Designing a nanobody against a Hydrogenophaga KTSC domain

A cysteine on one of the target's strands lends its backbone to two residues of the starting nanobody, which hydrogen bond to it from different loops. The target is a KTSC domain-containing protein from an unclassified Hydrogenophaga. Every structure and binding outcome described here is computed, and none is measured.

Target sequence: MVLDAFACSDVRESSDVSRICYDKAERYMVIQLKTTNYHYCEIDAATVQGLLQASSKRQFFQTRIRGSGSDGPFDCRTHPIPKKYRQ

Starting nanobody: QVQLQESGGGLVQAGSSLRLACAATGSSIEFAEVGWYRQAPGKQRGMVAIISGGGSTDYADSVKGRFTISRDNAKNTVYLQMNSLKPEDTATYYCHAELGGGYSLRLDYYGYWGQGTQVTVSS

In silico complex, binder last:
């Protein structure tokens, strides 16, 4: 069974953000901060492109994606993880 | 199944231009970092140019000002425009895309490589 892969970009200009991966069909993003991976759910492609294009990816991530923590707009605790990525 | 197909290589004289293409099938590269790498006989494979999913680029010093990487997401293709070619640019050129796979949350590297296209620059 062949499934679509994550599309990933390494980030070389930020001190904390090291890699961003996105599955557009599933609206599922994984971001690596230093060596730790965090996931975000039901996140739209325009927001992820905004992150990839941002001059400060850490600041964009903090303000537009993570928000105020556990109640952020794409938190996978309150937005379902796609079946493709469930354990 | 993800596949990367390079094309556009050939035999040219020094000073000429070539345009390489890396066409992807089986997955979108819209958000993926894609790079061109080259390997000459007896040398290690080295980075030539990379383009991020957001469009930012980086180049090896030896090709800056002569080579340009670009992406066309509508065609799911990344290009390498090679101008002012020199004999030392002779190599097999490989496309690489940073694509993960499977059901894992891991960000372990899942890159895909093309088969390579030969560029030969004669003096």

Residues are numbered sequentially along each chain, without an antibody scheme. The cysteine is the target's C8, and its binder partners are E33 in CDR1 and E98 in CDR3. Binder G100 continues the backbone pairing at target F6, while binder E30 and E33 form salt bridges with target K24 and R12. Binder F31 lies between target Y22 and the helix carrying A45, V48, Q49 and L52. All changes are to the binder, and each variant is compared with the working design, the best so far.

Bearing L99→F, L105→W and Y109→D in CDR3, the binder is predicted to bind less strongly. F99 extends the leucine's contact with target A7 to A5 and F6, and W105 adds target N37 to H39. However, D109 gives up a faint contact with target R19, and binder F31 and E33 lose hydrogen bonds to target S9. The losses may outweigh the added packing.

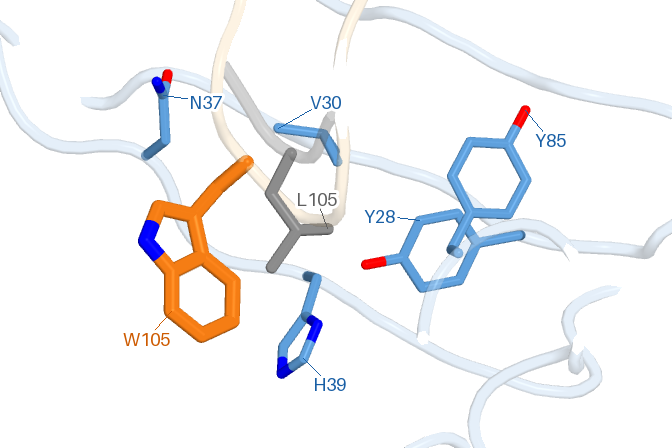
L105→W near target V30, N37 and H39, with the old side chain gray, the new one orange and target residues blue. Only one of the repeated predictions is pictured each time, with dashes for its possible hydrogen bonds; the description keeps to bonds found in a majority of the models.

Together, G54→E in CDR2 and L105→F seem to hurt predicted binding badly. No reliable complex emerges. The glycine sits at the edge of target Q49, L52 and Q53, where a glutamate may be hard to accommodate, but the loss of leucine against target H39 could also matter.

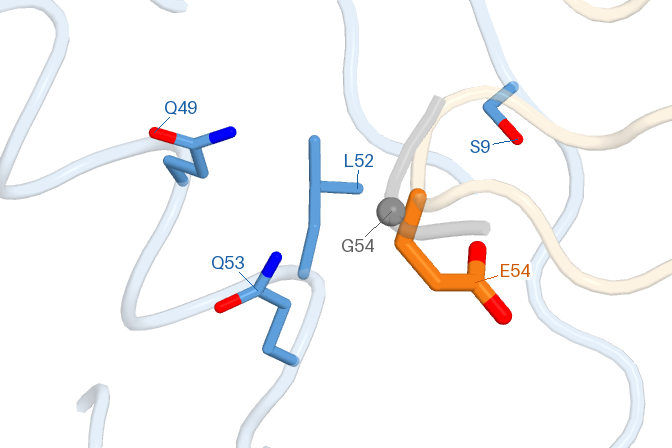
G54→E beside target Q49, L52 and Q53.

The combination of G53→F, S104→F and L105→R appears highly detrimental to modelled binding, and the binder's placement becomes uncertain. In the working design, CDR2's G53 hydrogen bonds through its backbone to target S9 and Q49, S104 grazes target Y85, and L105 rests on target H39. Any of the three larger side chains might disturb the fit.

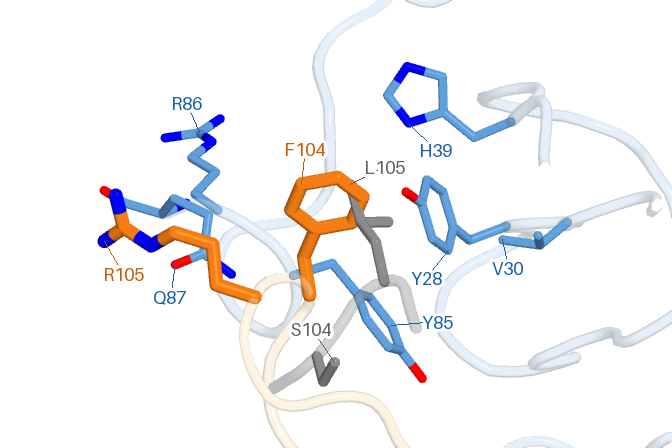
S104→F and L105→R, overlaid on the earlier pose near target H39 and Y85.

With E98→R alone, the binder is predicted to bind more strongly, and this becomes the working design. Both residues pair with the backbone of target C8, but the glutamate lies near the like charge of target D10, whereas the arginine forms a salt bridge with it. Turning repulsion into attraction probably explains the gain, despite the positive target R19 nearby.

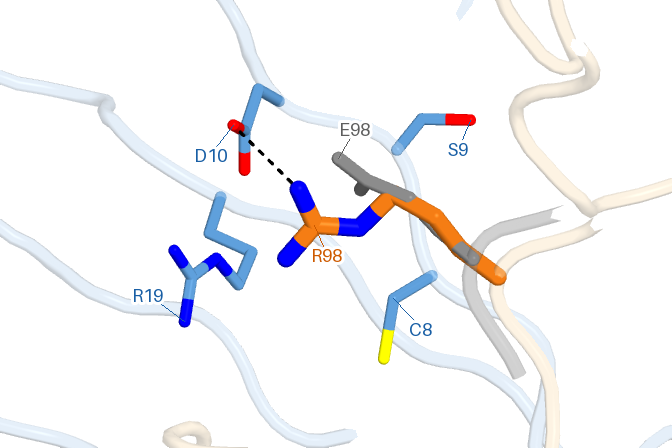
E98→R among target C8, D10 and R19.

The paired E33→W and R98→Y changes seem to hurt the prediction severely, leaving no dependable binding geometry. They remove the salt bridges to target R12 and D10 and put bulky rings at both positions that pair with target C8. Either lost charge or crowding could be responsible.

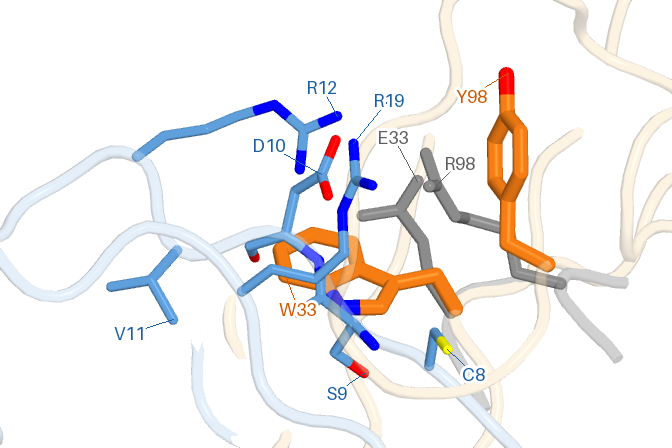
E33→W and R98→Y, superimposed on the earlier pose near target C8, D10 and R12.

G53→L with R106→K appears very damaging to predicted binding, and again the complex is not confidently placed. R106 in CDR3 has no consistent target contact, and lysine preserves its charge. Suspicion therefore falls on the leucine, which may be too large where the glycine backbone meets target S9.

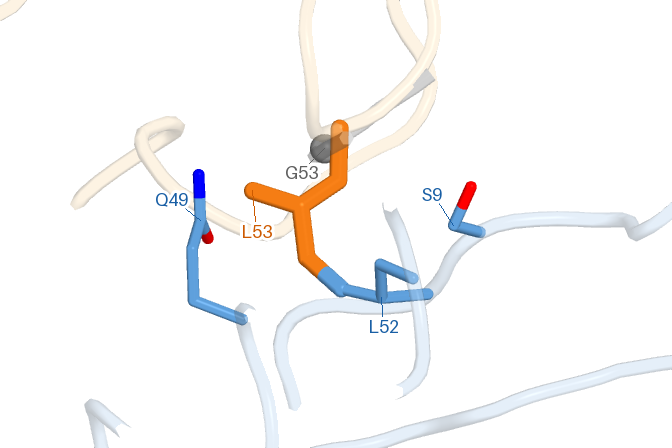
G53→L beside target S9, Q49 and L52.

Carrying S52→T in CDR2 and R98→E, the binder is expected to bind far less strongly. Threonine only brushes target S9, as serine does. The returning glutamate replaces the salt bridge to target D10 with a like-charge encounter, and binder F31 and E33 lose hydrogen bonds to target S9. The charge reversal is the likelier cause.

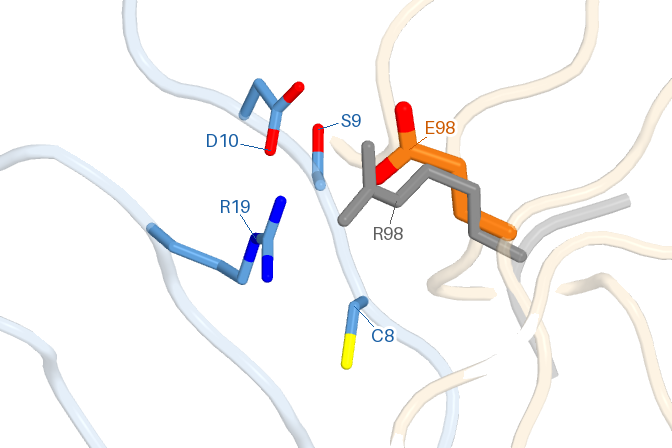
R98→E among target C8, D10 and R19.

The CDR3 changes L99→Y, Y103→R and Y109→I seem to help predicted binding, and all three enter the working design. Y99 covers target D4 through A7, where leucine reaches only A7. I109 settles against target R19 and R103 approaches target Y85 and Q87, whereas neither tyrosine holds a steady contact. Broader packing is a plausible reason, though the credit cannot be divided.

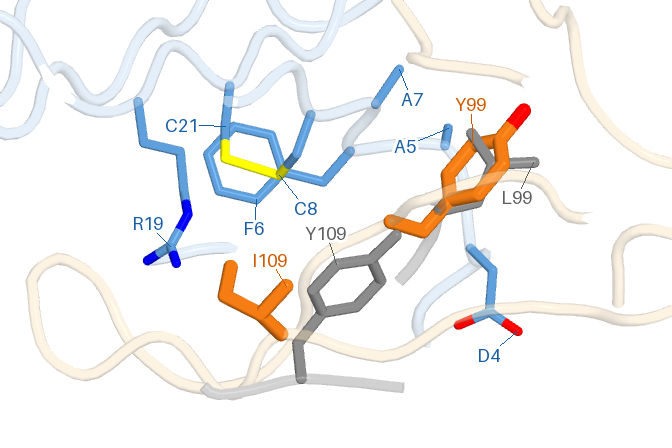
L99→Y and Y109→I with target D4 to C8 and R19.

The set F31→N, Y99→S and Y110→S appears strongly detrimental in the model, which finds no convincing complex. It strips the ring of F31 from target Y22 and the adjoining helix, and that of Y99 from target D4 to A7; Y110 only skims target D4. Small polar residues presumably cannot replace so much buried surface.

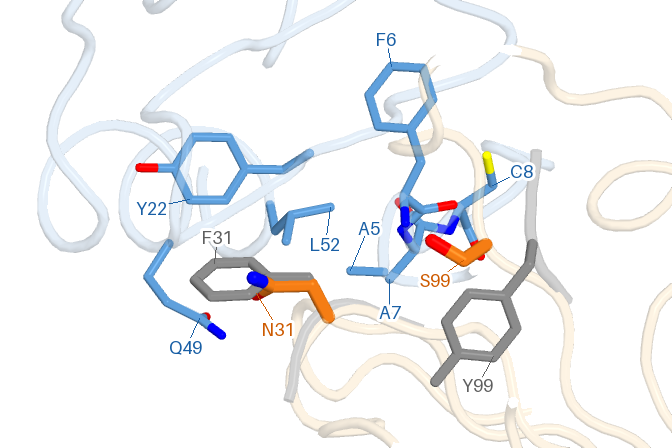
F31→N and Y99→S, overlaid on the earlier pose near target A7, Y22 and L52.

Bearing only G54→D, the binder is predicted to bind much less strongly. The aspartate presses on target L52, which glycine scarcely reaches. Meanwhile binder F31, E33 and I50 lose contacts with target K24, D10 and R12, respectively. A charge against a leucine is unfavorable, and the scattered losses suggest that the added side chain also shifts the binder.

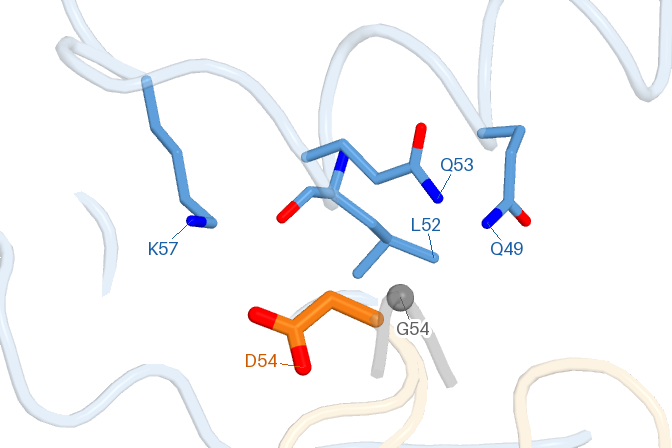
G54→D beside target Q49, L52 and Q53.

S52→R and G54→S together seem to hurt computed binding. S54 gains packing on target L52 and a backbone hydrogen bond to target Q53, but R52 brings a positive charge against target R12, and binder F31 and E33 lose hydrogen bonds to target S9. A new salt bridge from binder D58 to that arginine apparently does not compensate.

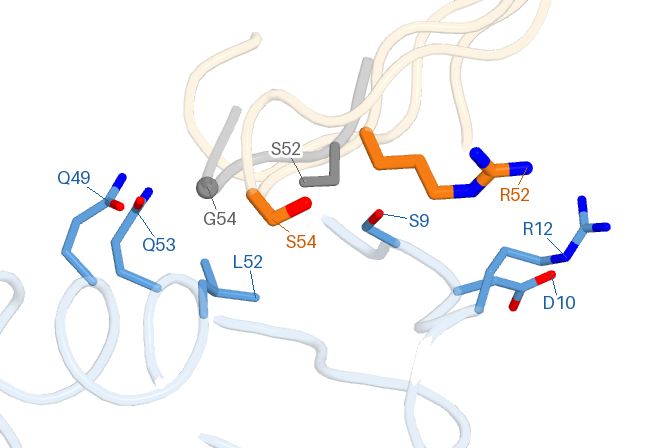
S52→R and G54→S near target R12, L52 and Q53.

G101→V with G102→Y appears beneficial to predicted binding, and both CDR3 changes are kept. Y102 fills a patch formed by target F6, Y28, V30 and N37, where glycine offers no side chain, although binder L105 and L107 give up some contacts there. V101, like its predecessor, has no steady partner. The ring probably supplies the gain, though replacing two glycines may also stiffen the loop.

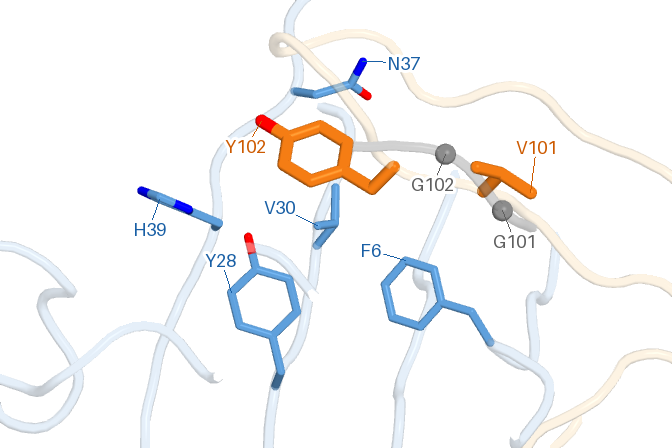
G101→V and G102→Y near target F6, Y28, V30 and N37.

With G54→P and L107→I, the binder is predicted to bind far more weakly and has no well-defined position. Proline restricts the backbone beside the target helix, while isoleucine reshapes a CDR3 side chain lying on target F6, R19 and C21. The two effects cannot be separated.

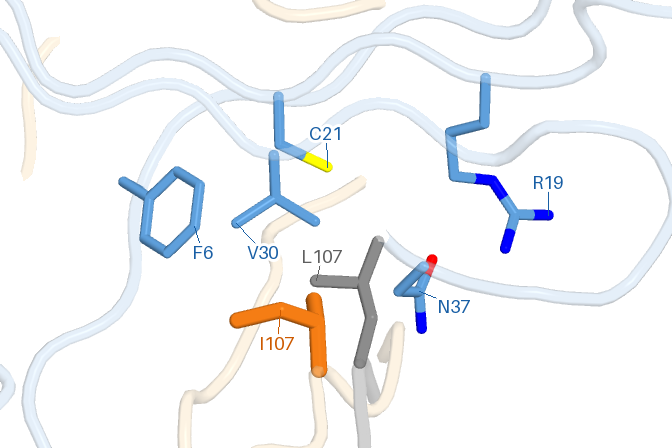
L107→I among target F6, R19 and C21.

The G100→A and Y102→R changes seem to hurt modelled binding. Alanine retains the backbone pairing with target F6. The arginine hydrogen bonds to target Y28 and Y85 but abandons the tyrosine's packing on target F6, V30 and N37, and binder L107 slips off target R19 and C21. This suggests that the patch prefers an aromatic ring to new polar bonds.

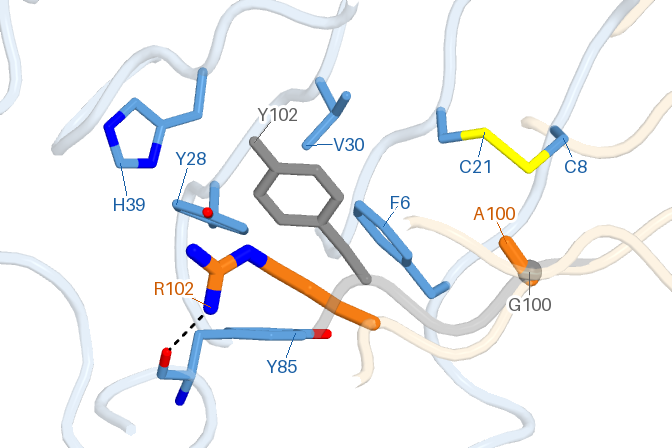
G100→A and Y102→R near target F6, Y28, V30 and Y85.

On its own, S52→T appears inconsequential for predicted binding and is not retained. Threonine stays at the fringe of target S9, with faint additional contact to D10 and R12. This supports attributing its earlier showing alongside R98→E to the charge reversal.

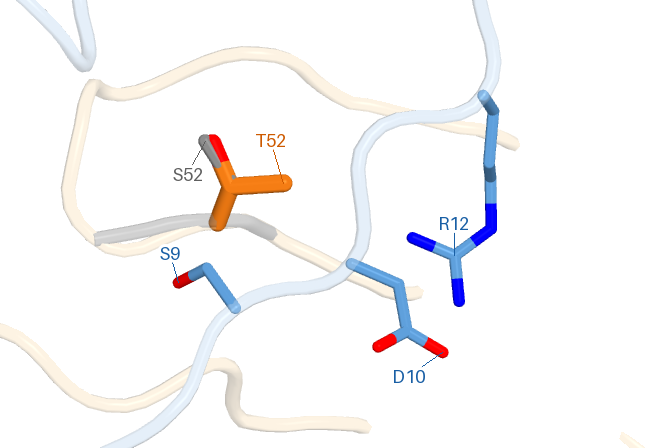
S52→T beside target S9, D10 and R12.

Bearing G53→A and Y110→F, the binder is predicted to bind more strongly and becomes the working design. A53 keeps the backbone hydrogen bond to target S9, loses that to Q49 and sets its methyl group on L52. F110 in CDR3 packs against target V2 and A5, where tyrosine has no stable contact. Binder E30 and G54 gain hydrogen bonds to target Q49 and Q53, while F31 and E33 lose theirs to target S9. Both new side chains suit their nonpolar neighbors, so either may contribute.

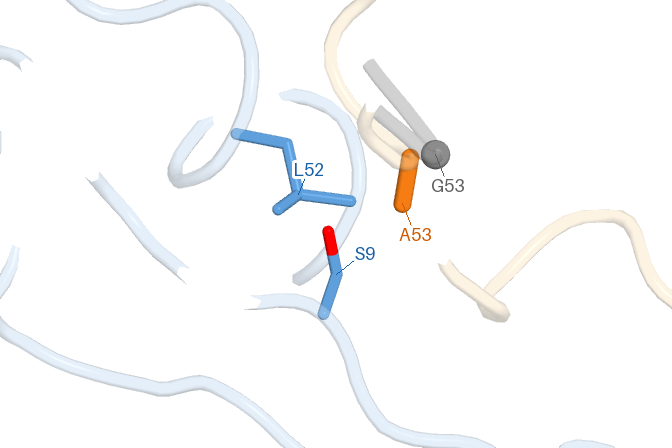
G53→A beside target S9 and L52.

The I50→A change in CDR2 seems to hurt predicted binding. Both residues make only glancing contact with target R12, and the interface does not explain the decline. The isoleucine may support the binder's own structure.

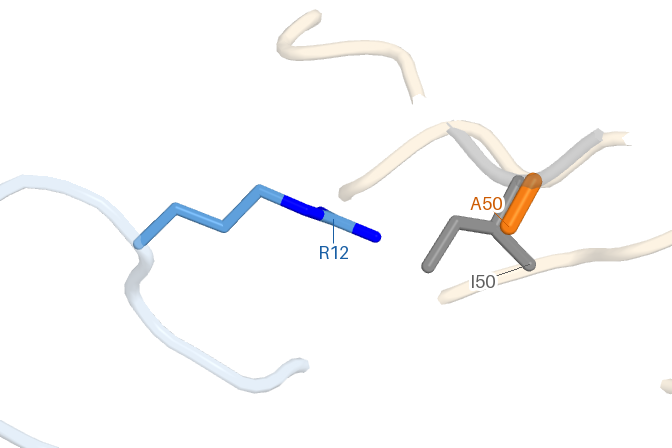
I50→A beside target R12.

R98→E with F110→Y appears detrimental to computed binding. The glutamate forms a salt bridge with target R19 but again faces the negative target D10. The tyrosine loses the packing on target V2 and A5 and merely grazes L3. Both reversions plausibly cost something, and pairing with R19 does not rescue the variant.

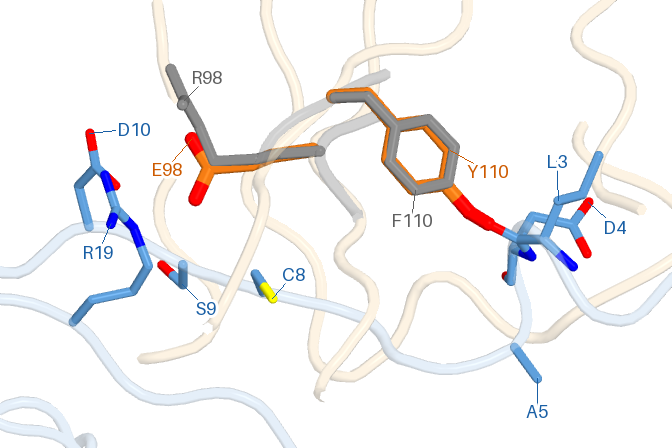
R98→E and F110→Y near target A5, D10 and R19.

Carrying E30→T and G54→Q, the binder is expected to bind much less strongly, with no trustworthy docked structure. Threonine removes the charge that pairs with target K24 and shortens the side chain reaching Q49. Glutamine adds bulk where the glycine backbone bonds to target Q53. Either could undo the fit.

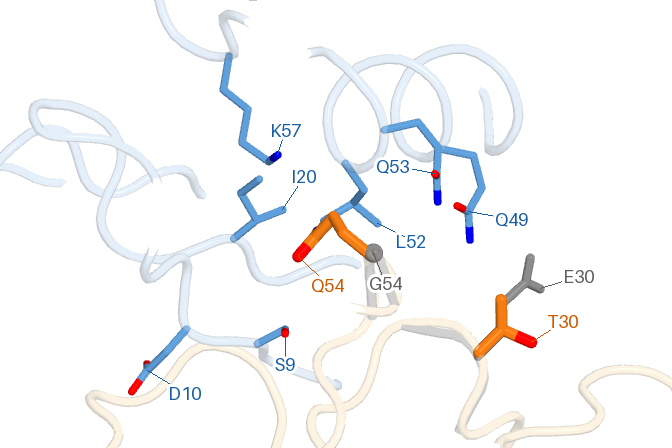
E30→T and G54→Q, laid over the earlier pose near target Q49, L52 and Q53.

The best design overall therefore carries G53→A, E98→R, L99→Y, G101→V, G102→Y, Y103→R, Y109→I and Y110→F. It is predicted to bind far better than the starting nanobody, with a confidently modelled interface in which binder R103 also forms a salt bridge with target D4.

Final nanobody: QVQLQESGGGLVQAGSSLRLACAATGSSIEFAEVGWYRQAPGKQRGMVAIISAGGSTDYADSVKGRFTISRDNAKNTVYLQMNSLKPEDTATYYCHARYGVYRSLRLDIFGYWGQGTQVTVSS

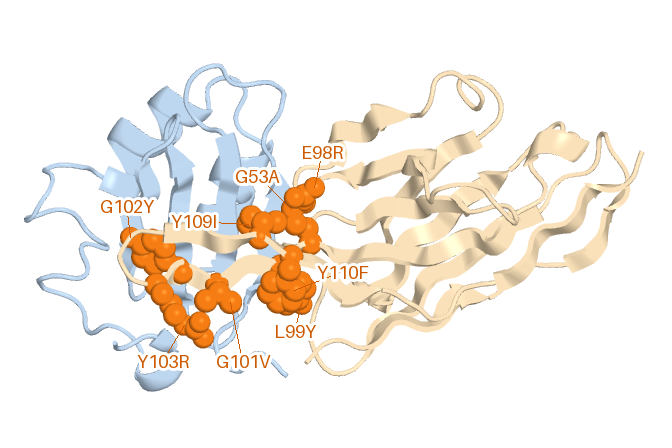
The whole final complex, with the target pale blue, the binder pale orange and the changed side chains as orange spheres.

The predictions favor a binder that pairs its backbone with target F6 and C8 through positions 100, 33 and 98, and matches the surrounding charges. Arginine at 98, facing target D10, is the one gain isolated by a single change. The favored design also keeps glutamates at 30 and 33 opposite target K24 and R12.

Around this core, the models favor aromatic rings at binder 31 against the target helix, at 99 along target A5 to A7, at 102 over target F6 and V30, and at 110 on target V2 and A5. Aliphatic side chains at 107 and 109 cover target R19. These preferences rest on grouped changes and are less certain individually.

Near target L52, the predictions favor small residues: alanine at binder 53 and glycine at 54, where every variant with a replacement fares worse. They argue against bulk at those two positions, a negative charge at 98, arginine at 52 or 102, and trimming I50 to alanine.